Side-chain replacements in a minibinder against a Helicobacter fucosyltransferase

The target is an alpha-1,2-fucosyltransferase from Helicobacter, possibly only one domain of the enzyme. Its site combines helical surface with neighboring loops, and the binder is a 63-residue miniprotein.

Target sequence: MAFKVVQICGGLGNQMFQYAFAKSLQKHSNTPVLLDITSFDWSNRKMQLELFPIDLPYASEKEIAIAKMQHLPKLVREALKCMGFDRVSKEIVFEYEPKLLKPSRLTYFFGYFQDPRYFDAISPLIKQTFTLPPPPENGNNKKKRKNISASLL

Starting binder: MTEEEFLKLYEKLVEKYPDKDVYIIGDSIVIVDKKTREVLAVFDADVDKPYDLFGEVEYPKLD

The predicted pose of the binder on its target:
């Protein structure tokens, strides 16, 4: 069964745009979309999207490898790429590319996708997903801490 | 940016948007609509301008 993988990386704002793109991709392509959160194994950044009621599953190492064509020998992968059968999309020009949302052979998406037009069609769903209730009162806050961790929200 | 610069940005955003809730979450500042609770913008410590999801927030000048 075909599936697509979208990388999640960077700070919370990057993560939110990447999720919104992934959700839009799922809706437009009618294809399962998985999140690659492995970038946080090598970064000082943390996966913070779980603050929100996201509903896309995380990709396994095997699923990521398949989506990147890394389950194939390098020579085969390069041959397919030369023949125009590359499955990896890398955002090189940071401009809106609506073709990415259309059905295609692409299975791995690397980019920030920082354009609200990627999710216009599902804007109400995205707004509902990215909702933060008021934080509960925390006794430690009364001791003068100005910073609030994500766990308080 | 430095921790001092980040906290100064936080203070300016609180001042600029008295009609919004402004939170620090990890190394990000998150602006939330008081009524709907929707996240309007996120400012990351390493970025000079906001991730404005819905076009409702302007980045303040930091002098």
């Amino acid at each position: 069964m075909a599936f697509k993988v979208v990388q999640i990386c960077g700070g919370l704002g990057n993560q939110m745009f990447q999720y919104a793109f992934a959700k839009s991709l799922q809706k437009h392509s009618n294809t399962p979309v998985l999140l690659d959160i492995t970038s946080f194994d090598w970064s000082n950044r943390k996966m913070q999207l779980e603050l929100f009621p996201i509903d896309l599953p995380y990709a396994s190492e095997k699923e990521i490898a398949i989506a990147k064509m890394q389950h194939l020998p390098k020579l085969v992968r390069e041959a397919l790429k030369c023949m125009g059968f590359d499955r990896v999309s890398k955002e090189i020009v940071f401009e809106y590319e609506p073709k990415l949302l259309k059905p295609s052979r692409l299975t791995y998406f690397f980019g920030y996708f920082q354009d609200p037009r990627y999710f216009d069609a599902i804007s109400p769903l995205i707004k509902q997903t990215f909702t933060l209730p008021p934080p509960p009162e925390n006794g430690n806050n009364k001791k003068k801490r100005k910073n609030i961790s994500a766990s308080l929200l | 940016m430095t921790e001092e610069e980040f906290l100064k940005l936080y203070e300016k955003l609180v001042e600029k948007y008295p009609d919004k809730d402004v939170y620090i979450i990890g190394d990000s500042i998150v602006i939330v609509d008081k009524k709907t609770r929707e996240v309007l913008a996120v400012f990351d410590a390493d970025v000079d301008k906001p991730y404005d999801l819905f076009g409702e927030v302007e980045y303040p000048k930091l002098d």

All structures and effects on binding described here come from computer modelling, not from measurement. Each variant is made from the working design, the best so far, and compared with it. Replacements are always in the binder, and the residues they contact are the target's.

The first variant, Y23E+V32R, alters strand residues that rest against the target's Pro135 and Leu132, respectively. It is predicted to weaken binding and is set aside. The model cannot place this binder reliably, but charged groups plausibly suit these nonpolar partners poorly.

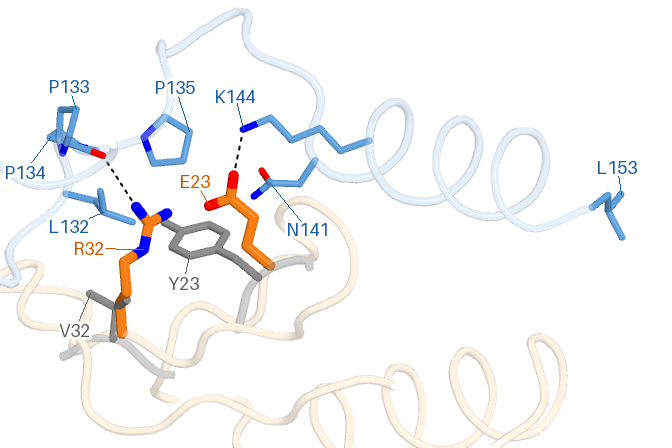
Y23E+V32R near target Leu132 and Pro135, with old side chains gray, new ones orange and target residues blue. These views use one predicted model apiece and draw its polar contacts as dashes; a bond that most other predictions lack is treated as absent in the text.

Y51H changes a loop tyrosine that lies against target Gly13, Asn14, Phe17 and Gln114 and hydrogen bonds to Asn14. Predicted binding is essentially unchanged, so tyrosine stays. Histidine covers much the same surface and hydrogen bonds to Asn14 and Gln114, suggesting that either polar ring can serve.

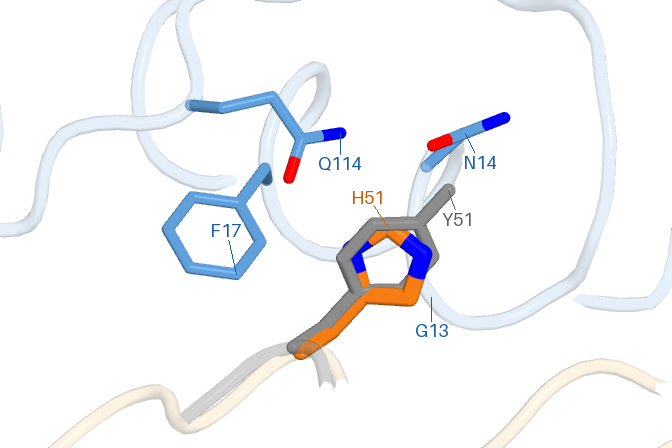
Y51H with target Gly13, Asn14, Phe17 and Gln114.

In E3K+L53Y, the helical Glu3 has no lasting target contact, while the loop residue Leu53 meets target Met16, Phe17 and Phe130. The pair is predicted to strengthen binding and becomes the working design. Lys3 also stays clear of the target. Tyr53 keeps Met16 and Phe17 and adds a hydrogen bond to the Gly13 backbone, making it the likelier contributor, though it is not tested alone.

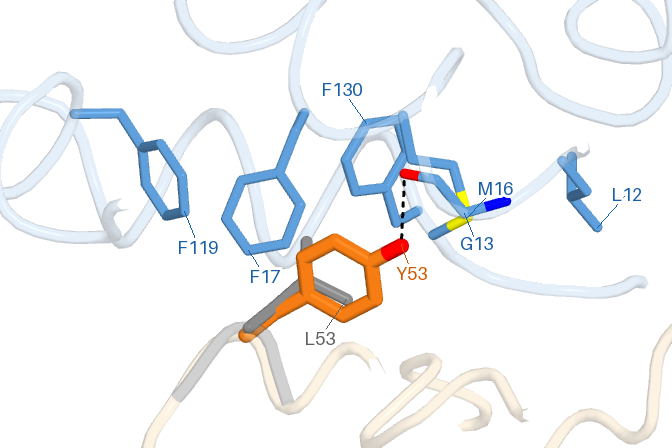
L53Y with target Gly13, Met16, Phe17 and Phe130.

E38K reverses the charge of a loop residue lying against target Lys127. This is predicted to weaken binding, and glutamate remains. The new lysine only grazes Lys127 and its neighbors, probably because like charges repel.

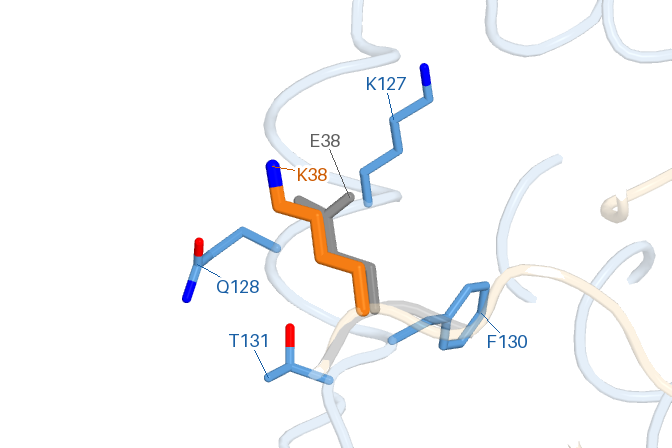
E38K with target Lys127, Gln128, Phe130 and Thr131.

V42L+Y51S combines a change at the strand valine, which touches target Gly13 and Met16, with removal of the ring beside Asn14 and Phe17. The variant is predicted to weaken binding greatly and is dropped. Leu42 trades Met16 for Leu12, and Ser51 merely brushes Gln114. Loss of the ring's broad contact is a likely cause, although leucine may contribute.

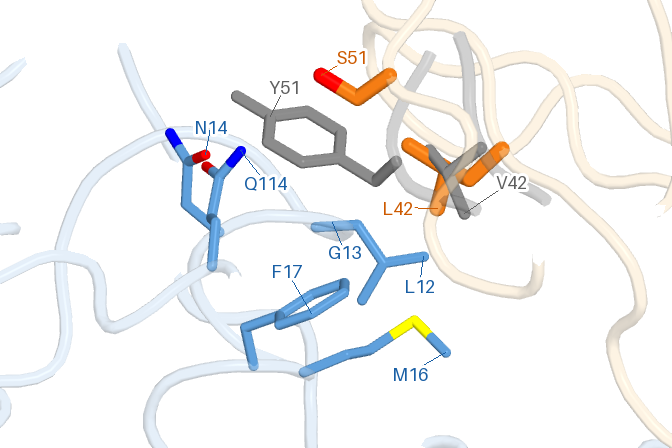
V42L+Y51S with target Leu12, Gly13, Met16, Phe17 and Gln114.

T36S+R37V alters a loop where Thr36 skims target Thr131 and Arg37 forms a backbone-to-backbone hydrogen bond with Leu132. Here the prediction is much weaker binding, and neither replacement is kept. Both interactions survive, and Val37 even nestles against Leu132, but the binder's Phe54 loses target Phe119. The local contacts do not explain so large an effect.

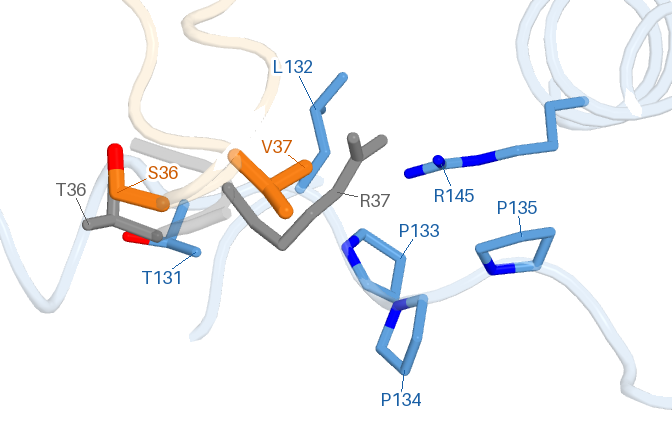
T36S+R37V with target Thr131, Leu132 and Pro133.

S28R+K34R replaces a strand serine in faint contact with target Leu12 and a loop lysine with no stable partner. This pair is predicted to weaken binding sharply and is discarded. No dependable bound structure emerges, so crowding by the long Arg28 is only a conjecture.

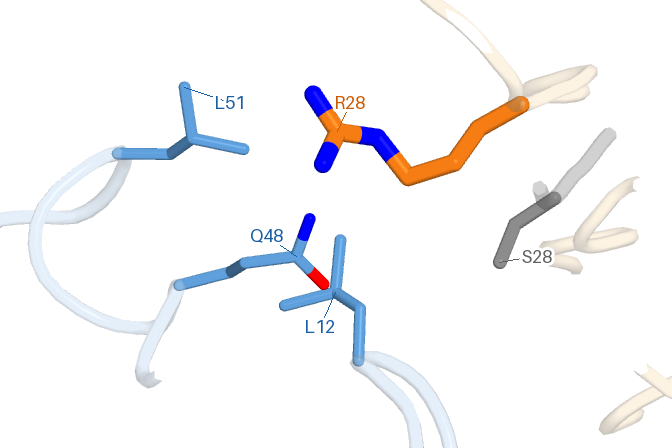
S28R with target Leu12, Gln48 and Leu51.

In Y23H+D44N, the strand residues Tyr23 and Asp44 begin against target Leu132 and Gly11, respectively. The variant is predicted to weaken binding and is not adopted. Both contacts persist, His23 reaches Ile148, and Asn44 hydrogen bonds to the Leu12 backbone. The binder also shifts, so these additions may accompany a poorer overall fit.

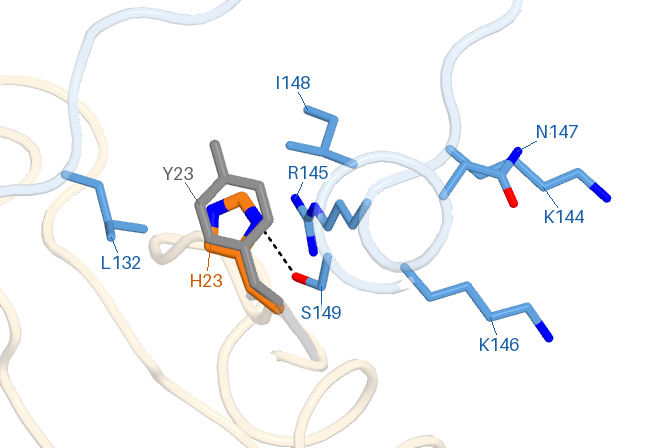
Y23H with target Leu132 and Ile148.

Y51H+Y53M changes both loop tyrosines beside target Phe17, one hydrogen bonded to Asn14 and the other to the Gly13 backbone. Together they are predicted to weaken binding, so both tyrosines stay. His51 behaves as before, while Met53 touches Met16, Phe17, Phe119 and Phe130 but lacks the Gly13 bond. Since Y51H was neutral earlier, the result points toward the value of Tyr53 and its hydroxyl group.

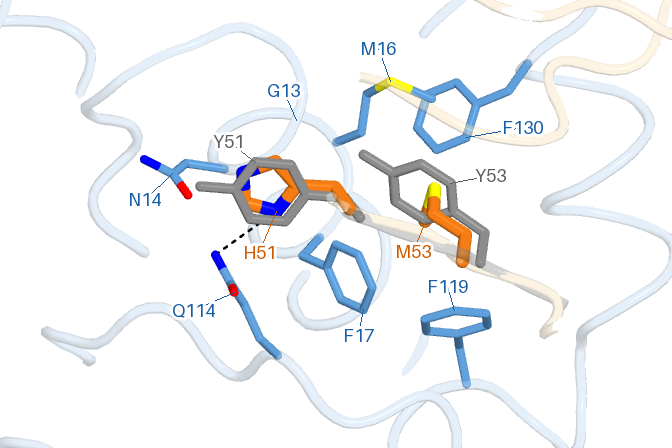
Y51H+Y53M with target Gly13, Asn14, Met16, Phe17 and Phe119.

R37K+E56D preserves the charges of Arg37, joined by its backbone to target Leu132, and Glu56, a loop residue just within reach of Lys127. The exchange is predicted to weaken binding and is left behind. Lys37 retains the backbone bond, but the shorter Asp56 has no steady contact. Length and shape may therefore matter beyond charge, at either position.

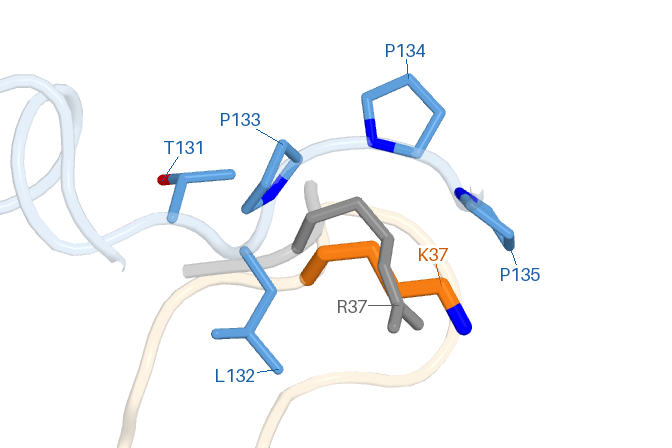
R37K with target Thr131, Leu132 and Pro133.

E38V removes the negative charge from the residue lying against target Lys127. It is predicted to strengthen binding and joins the working design. Valine keeps that contact, so an acid is unnecessary here. Nearby, the binder's Arg37 gains a hydrogen bond to the Pro133 backbone and contact with Pro135, while its Val39 exchanges packing with Phe130 for Leu132. Valine may suit the hydrocarbon stem of Lys127 and seat the loop better.

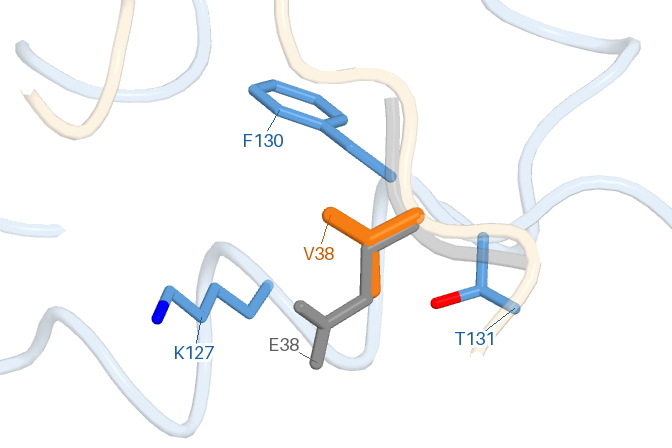
E38V with target Lys127, Phe130 and Thr131.

D63N neutralizes the side chain of the binder's last residue, which has no regular target contact. The change is predicted to weaken binding, and aspartate is retained. Asn63 is equally detached, yet the binder's Tyr23 and Val32 lose target Leu132, and its Arg37 loses the Pro133 bond. How this distant change acts is unclear.

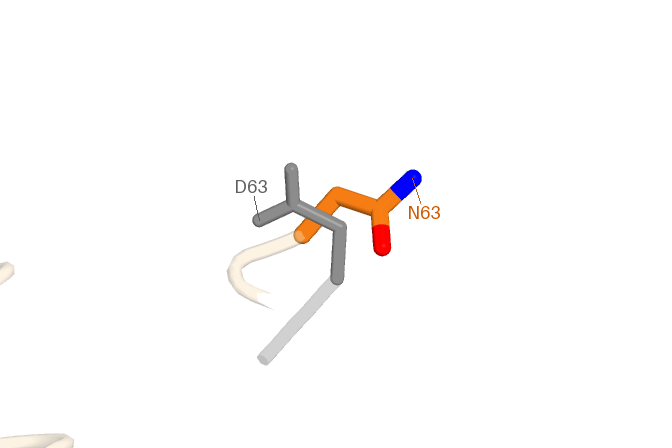
D63N, with no target residue near enough to be drawn.

I25V+E56R shortens a strand isoleucine touching target Leu51 and reverses the charge of Glu56, which now forms a salt bridge with Lys127. The combination is predicted to weaken binding substantially and is not kept. Val25 still meets Leu51 and gains a backbone hydrogen bond to Gln48, whereas Arg56 has no settled partner. The lost salt bridge is the more evident, though unproven, cause.

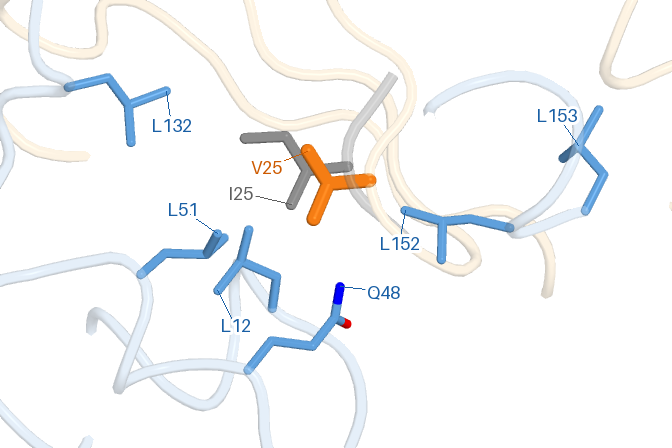
I25V with target Leu12, Gln48 and Leu51.

In R37I+F54A, the arginine hydrogen bonds to the backbones of target Leu132 and Pro133 and touches Pro135, while the loop phenylalanine lies against Phe119, Ile126 and Lys127. The pair is predicted to weaken binding and is set aside. Ile37 keeps the Leu132 bond but loses the one to Pro133, and Ala54 makes no lasting contact. The binder shifts, losing the Tyr53 bond to target Gly13 and the Glu56 salt bridge. Phe54 may act as a hydrophobic anchor, although its role is not isolated.

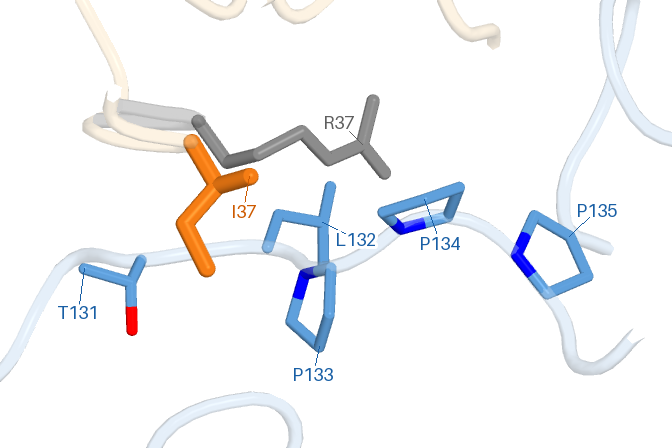
R37I with target Thr131, Leu132, Pro133 and Pro135.

Y10F+Y17N replaces a helix tyrosine and a loop tyrosine, neither in steady contact with the target. This variant is predicted to strengthen binding and is carried forward. The binder's Phe10 only grazes target Asn147 and its Asn17 stays away, while some contacts elsewhere disappear, including the Tyr51 bond to target Asn14. The interface offers no clear explanation.

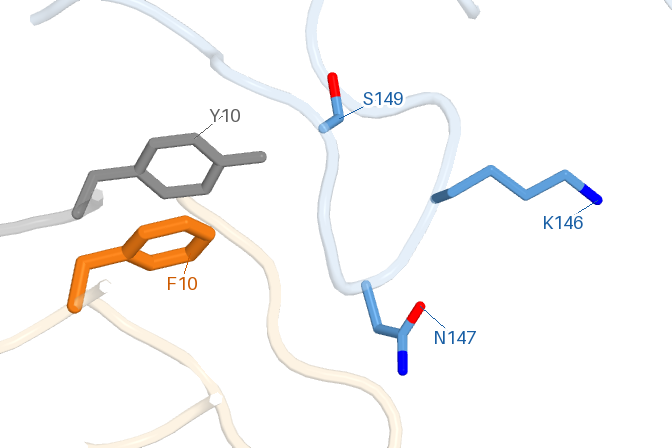
Y10F with target Lys146, Asn147 and Ser149.

F10L removes the ring that brushes target Asn147. It is predicted to leave binding about the same, and phenylalanine stays. Leu10 has no stable contact, suggesting that the light touch contributes little.

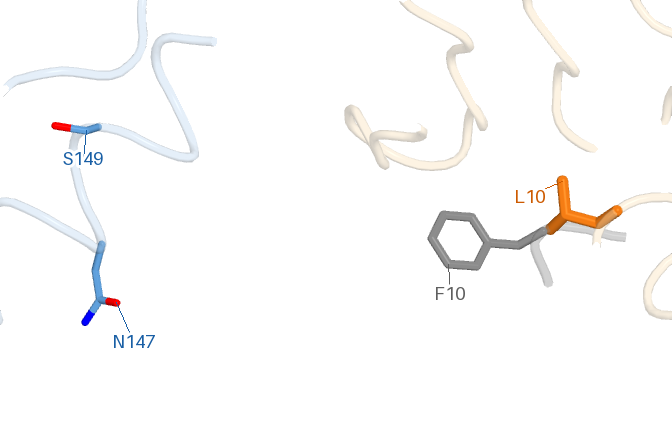
F10L with target Asn147 and Ser149.

V39A+Y51H shrinks a loop valine that touches target Met16, Phe52 and Leu132 and pairs its backbone with Phe130, along with the tyrosine over Gly13, Asn14, Phe17 and Gln114. The pair is predicted to strengthen binding and becomes the working design. Ala39 keeps Phe52 and the backbone bond, and His51 keeps Gly13 and Phe17. The binder's Val42 regains target Met16, and its Asp44 hydrogen bonds to the Leu12 and Gly13 backbones. Smaller side chains may let the binder settle closer. The earlier neutrality of Y51H hints at Ala39, but the background has since changed.

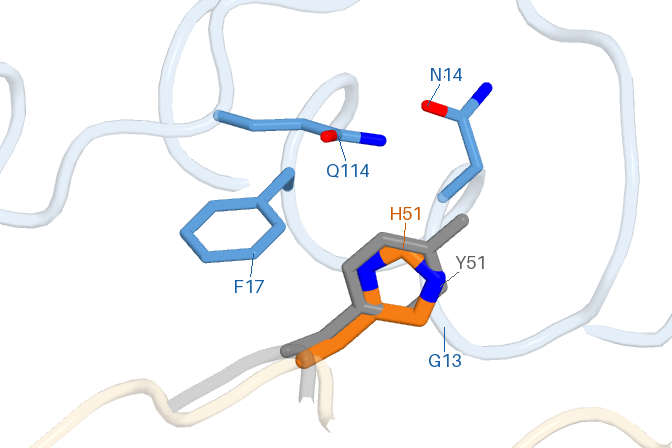
Y51H with target Gly13, Asn14, Phe17 and Gln114.

The best design overall thus carries E3K+Y10F+Y17N+E38V+V39A+Y51H+L53Y. It is predicted to bind far more strongly than the starting binder, and its interface is modelled with confidence.

Final binder: MTKEEFLKLFEKLVEKNPDKDVYIIGDSIVIVDKKTRVALAVFDADVDKPHDYFGEVEYPKLD

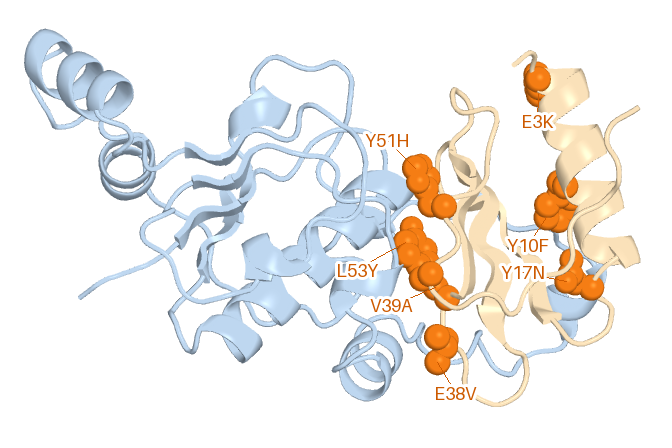
The final complex, with the target pale blue, the binder pale orange and side chains that differ from the start as orange spheres.

For this target, the predictions favor rings on the binder over the helical surface: histidine or tyrosine at 51 against target Gly13 and Phe17, tyrosine at 53 to cover Met16 and Phe17 while bonding to Gly13, and phenylalanine at 54 against Phe119 and Ile126. They also favor a loop that pairs its backbone with target Phe130 and Leu132, with arginine at 37, valine at 38 and a small nonpolar residue at 39. Binder Tyr23, Ile25 and Val42 supply further packing, while Asp44 bonds to the target backbone, and Asp46 and Glu56 form salt bridges with target Arg45 and Lys127.

The clearest thing to avoid is positive charge at binder position 38, and probably at 56, beside target Lys127. Charges at 23 and 32, arginine at 28 and small residues at 51 or 54 also appear unfavorable, though each was tried only as part of a pair.